The target is ribosomal protein L35Ae from Ascomycota.

Target sequence: MGSEKAGSGHRLYVKGRHLCHQRGKRTSNPNTSLIKIEGVDDPTAASFYFGKKVAFVYRGKKEIRGTKIRVIWGKVTRSHGNSGVVRAQFRHNLPAKSFGAMVRIMLYPSSI

Starting minibinder: DEEEEEEAIEDLVVLLMDILEQKKESGAKKIDIDAIAKKIANIEGVEEEIVKEAIKIVKKKLQ

All structures here are computed, and every verdict on binding is a prediction from a modeled interface, not a measurement.

The first step, E10F+E21M, is predicted to be helpful and becomes the template, the design that later edits build on. In the binder's first helix, position 10 trades a salt bridge with target Arg59 for a ring lying against target Val57 and Ile69. Binder Met21 reaches target Trp73, where the glutamate had no lasting partner. Both edits cover hydrophobic surface, so either could supply the gain.

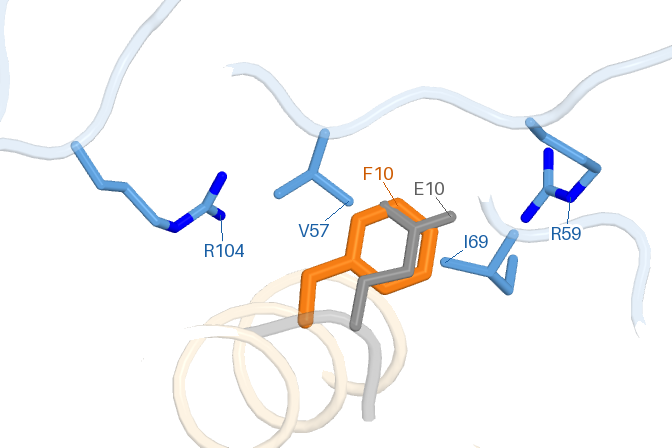
E10F, with the old side chain in gray, the new one in orange, and target Val57, Arg59, Ile69 and Arg104 in blue. In every panel, a dashed line is a polar contact in that particular model; the text goes by what most predictions agree on, which may be fewer bonds.

D18K+K60D is expected to hurt and is dropped. Binder Asp18 had formed a salt bridge with target Lys53 and a hydrogen bond with Tyr108, while Lys60, in the binder's third helix, bonded to the backbone of target Gly66. The variant cannot be placed reliably, but repulsion between its Lys18 and target Lys53 is a plausible cause.

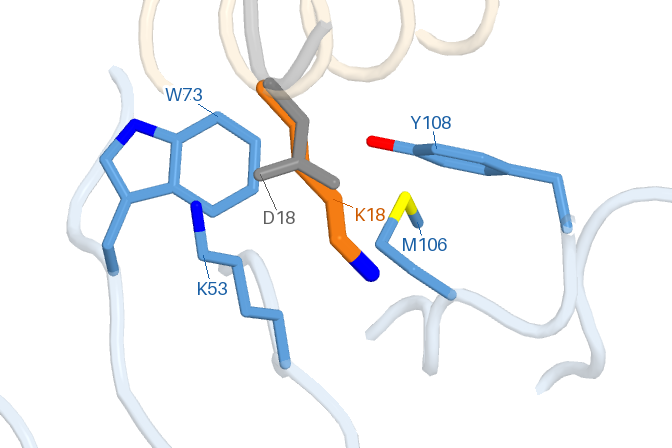
D18K laid onto the template's pose, near target Lys53 and Tyr108.

V14S+I57V is far inferior by the score, so the template stands. Binder Val14 nestles among target Ala55, Val57, Trp73 and Met106, and binder Ile57 leans on target Ile69. No dependable pose emerges, though a small polar serine seems a poor match for Val14's greasy surroundings.

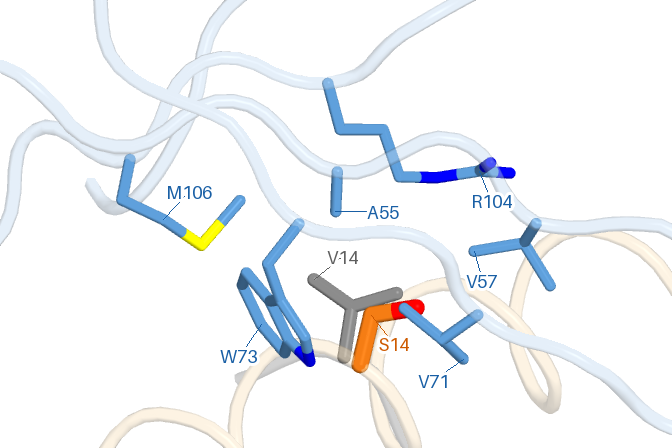
V14S laid onto the template's pose, among target Ala55, Val57, Trp73 and Met106.

F10Y+K61L is predicted to be harmless, but offers no gain and is not kept. Binder Tyr10 covers target Val57 and Ile69 as phenylalanine did, suggesting room for a hydroxyl. Binder Leu61 stays against target Thr67 while giving up the lysine's hydrogen bond to the Ile69 backbone.

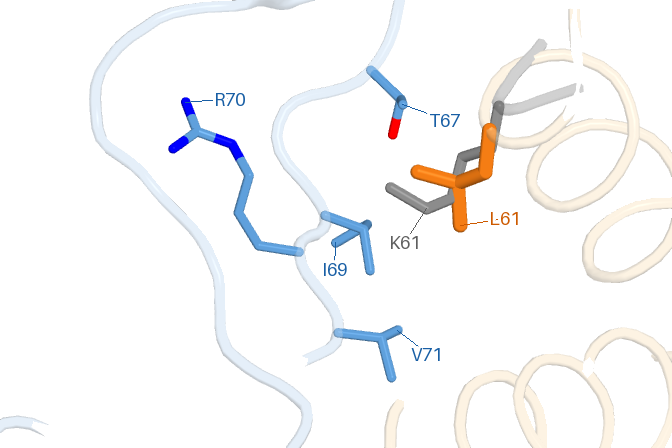
K61L beside target Thr67 and Ile69.

With I19Y+I40F, predicted affinity is much lower, and both edits are discarded. Binder Ile19 had rested on target Tyr108 and Ile112, and Ile40, in the binder's second helix, on target Leu12. The rings may be too bulky, but the modeled arrangement is too uncertain to confirm this.

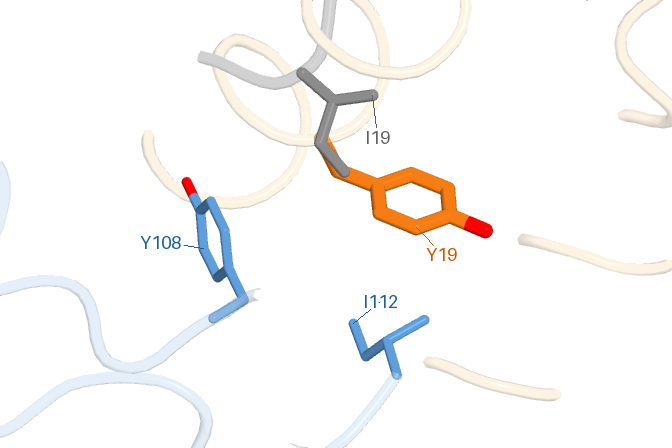
I19Y beside target Tyr108 and Ile112.

I9L+K60L is superior by the score and becomes the template. Binder Leu60 exchanges a hydrogen bond to the backbone of target Gly66 for packing along both Gly66 and Thr67, while binder Leu9 only grazes target Arg59. Binder Phe10 and Met17 also pick up target Tyr58 and Val71, respectively. The added packing may outweigh the lost contacts, which include binder Asp18's hydrogen bond to target Tyr108.

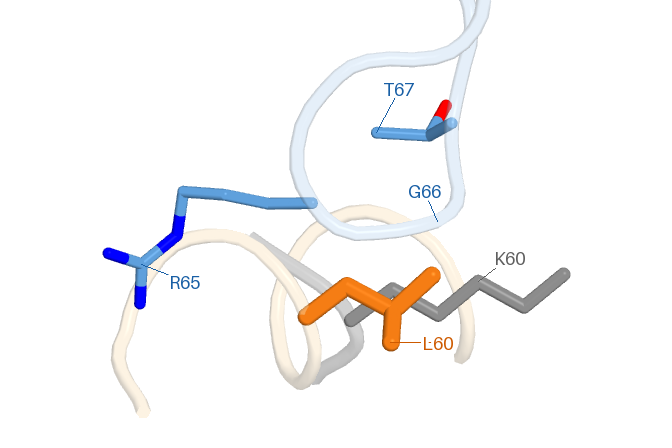
K60L at the target loop of Arg65, Gly66 and Thr67.

D18F+E44L is expected to help, and both edits carry forward. Binder position 18 loses its salt bridge, but the new ring lies against target Lys53, Trp73 and Met106. Binder Leu44 meets target Ser3 and Leu12, where the template's glutamate had no stable contact. Nonpolar packing apparently more than repays the lost charge pair.

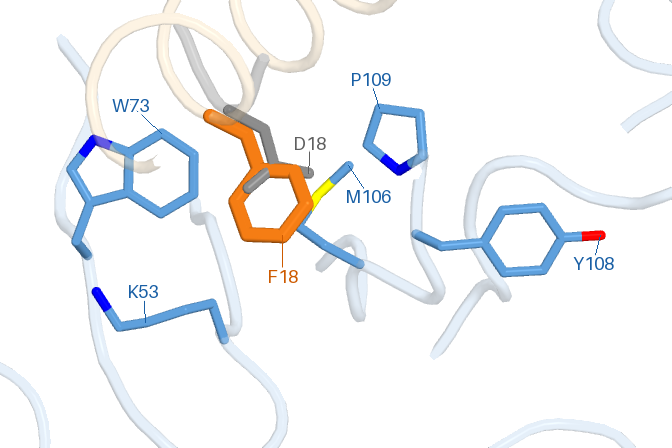
D18F among target Lys53, Trp73 and Met106.

L15V+I57V leaves predicted affinity about level, and the template is unchanged. The binder's shorter side chains reach the same partners: target Leu12 and Met106 for Val15, and target Ile69 for position 57. This tolerance points to V14S as the likelier cause of the large loss with V14S+I57V.

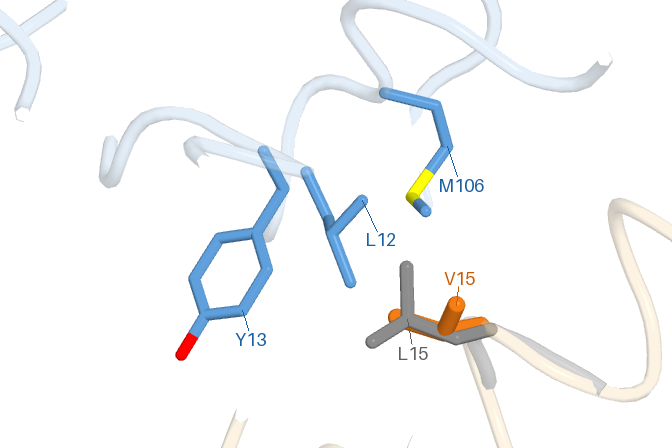
L15V near target Leu12, Tyr13 and Met106.

F10W+I43V is predicted to be very harmful and is rejected. Binder Trp10 retains target Val57, Tyr58 and Ile69 and adds Arg59, while binder Val43 keeps target Leu12 but loses Ile112. Binder Met17 also parts from target Val71. The larger ring may disturb the fit, although these modest changes do not clearly explain so large a drop.

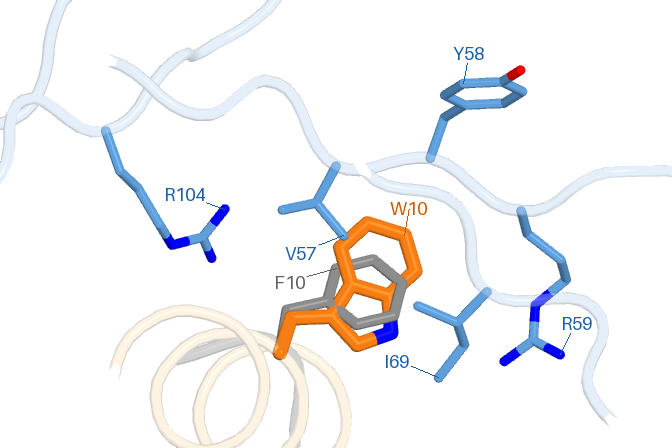
F10W against target Val57, Tyr58, Arg59 and Ile69.

F10A+K23H is expected to hurt badly and is also set aside. Binder Lys23 only brushed target Ile112, whereas binder Phe10 covered target Val57, Tyr58 and Ile69. Removing the ring is the stronger suspect, though there is no trustworthy pose to inspect.

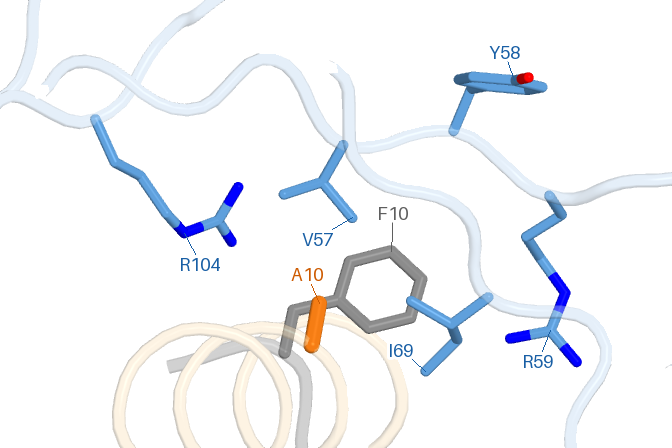
F10A near target Val57, Tyr58 and Ile69.

F18H+K38R+K61L gives higher predicted affinity and becomes the template. Binder His18 keeps the phenylalanine's partners, adds target Pro109 and hydrogen-bonds to the backbone of target Tyr108. Binder Arg38 has no lasting contact, and Leu61 stays on target Thr67 while shedding the lysine's hydrogen bonds to the target. Histidine, a flat ring that can also hydrogen-bond, is a plausible contributor, but this step does not isolate it.

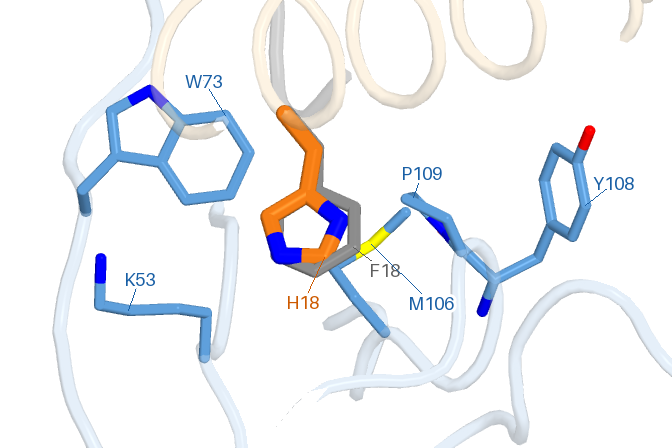
F18H among target Lys53, Trp73, Met106, Tyr108 and Pro109.

E25A+K30G is about even by the score and is not adopted. Binder Glu25 only skimmed target Lys53, and alanine makes no persistent contact. Position 30, in a binder loop, engages the target in neither form, so there is little interface to change.

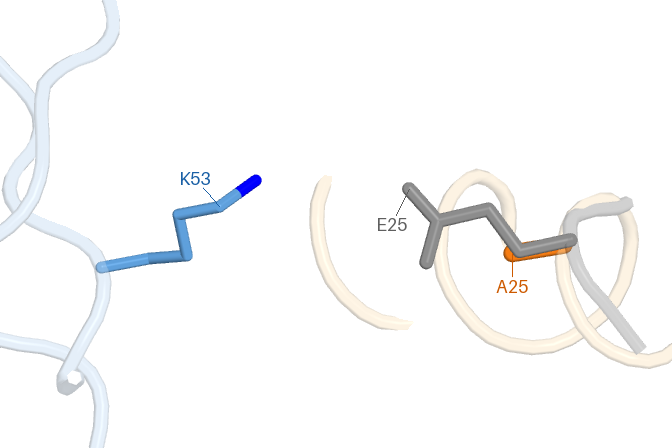
E25A near target Lys53.

L9K+I19T+Q63E is predicted to be harmless, with no gain to carry forward. Binder Lys9 brings a positive charge close to target Arg59, and binder Thr19 keeps target Pro109 but loses Tyr108. Binder Glu63 gains a backbone hydrogen bond to target Arg65. These effects may cancel, or each may be small.

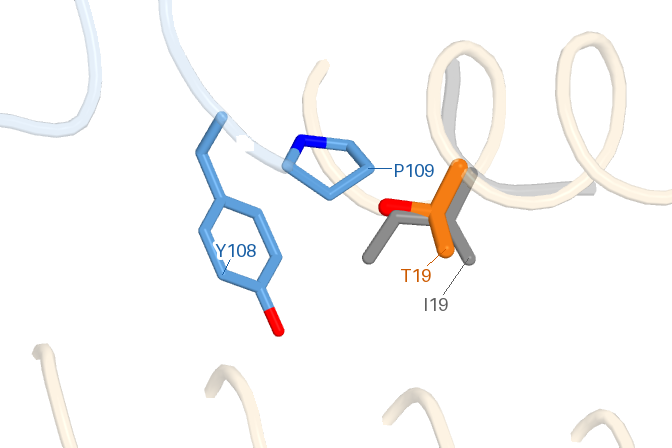
I19T beside target Tyr108 and Pro109.

L60Q+L61V is inferior by the score, so both leucines stay. Binder Gln60 holds target Gly66 but loses Thr67, and binder Val61 makes only glancing contact with target Thr67 and Ile69. Binder Ile43 also leaves target Leu12. Thinner packing on the target's Gly66–Thr67 loop is a reasonable explanation.

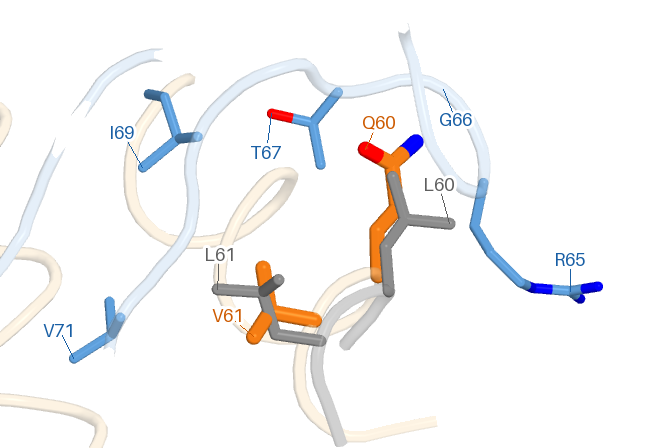
L60Q+L61V along target Gly66, Thr67 and Ile69.

E6L+V13N gives much lower predicted affinity and is dropped. It removes the binder glutamate that pairs with target Arg59 and puts asparagine, a poor helix former, at a first-helix position that lightly touched target Val71. Either could matter, and the variant's placement is too uncertain to separate them.

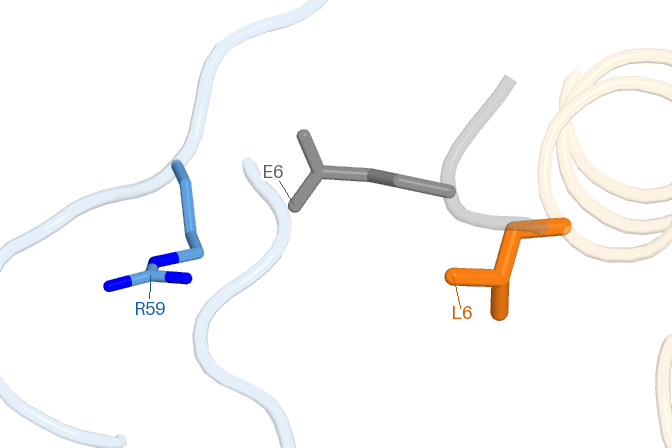
E6L beside target Arg59.

K29E+I57V is expected neither to help nor to hurt, and the template stays. Position 29, in a binder loop, has no lasting target contact with either charge. Valine at binder position 57 still rests on target Ile69, which binder Leu9 now reaches too, perhaps making up for the smaller side chain.

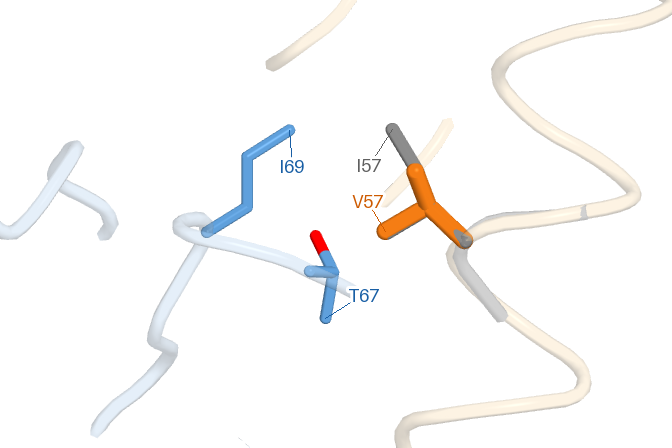
I57V beside target Thr67 and Ile69.

D1S+M17S is predicted to be helpful and is kept. Binder position 1 has no regular target partner before or after. Binder Met17 lay against target Val71 and Trp73, whereas serine scarcely reaches Trp73. The contacts do not explain this gain.

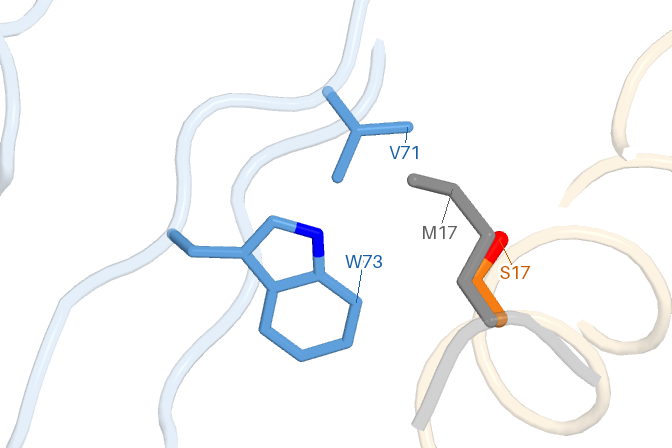
M17S near target Val71 and Trp73.

This last template is the best design overall, far superior to the start by the score and with a confidently modeled interface. It carries D1S+I9L+E10F+M17S+D18H+E21M+K38R+E44L+K60L+K61L.

Final minibinder: SEEEEEEALFDLVVLLSHILMQKKESGAKKIDIDAIARKIANILGVEEEIVKEAIKIVKLLLQ

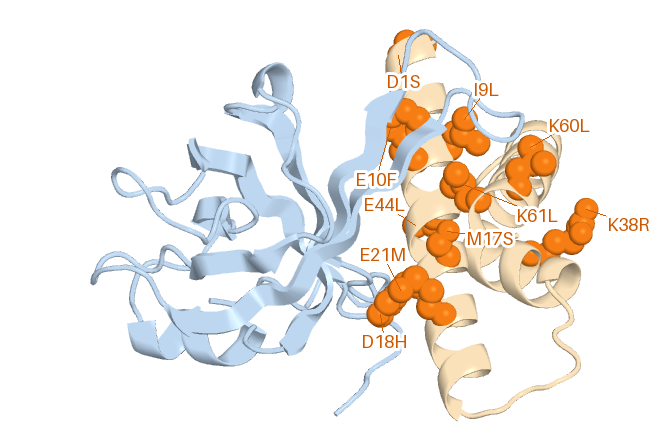
The whole final complex, with the target in pale blue, the binder in pale orange and the side chains that differ from the start as orange spheres.

The predictions favor a binder whose first helix lays a largely hydrophobic face across the target's strands. That means a single aromatic ring at binder position 10 over target Val57 and Ile69, valine at 14, an aliphatic side chain at 15, and methionine at 21 against target Trp73. At binder position 18, the best design uses histidine, which both packs and hydrogen-bonds. Around this core, binder Glu6, Glu7 and Asp11 pair with target Arg59, Lys15 and Arg104, respectively. The other helices add aliphatic support: positions 43 and 44 on target Leu12, 57 on target Ile69, and leucines at 60 and 61 by the target's Gly66–Thr67 loop.

The warnings are inferences, since each comes from edits made together. The predictions disfavor variants with alanine or tryptophan at binder position 10, serine at 14, lysine at 18 facing target Lys53, bulky rings at 19 and 40, aspartate or glutamine at 60, or the loss of Glu6 alongside asparagine at 13.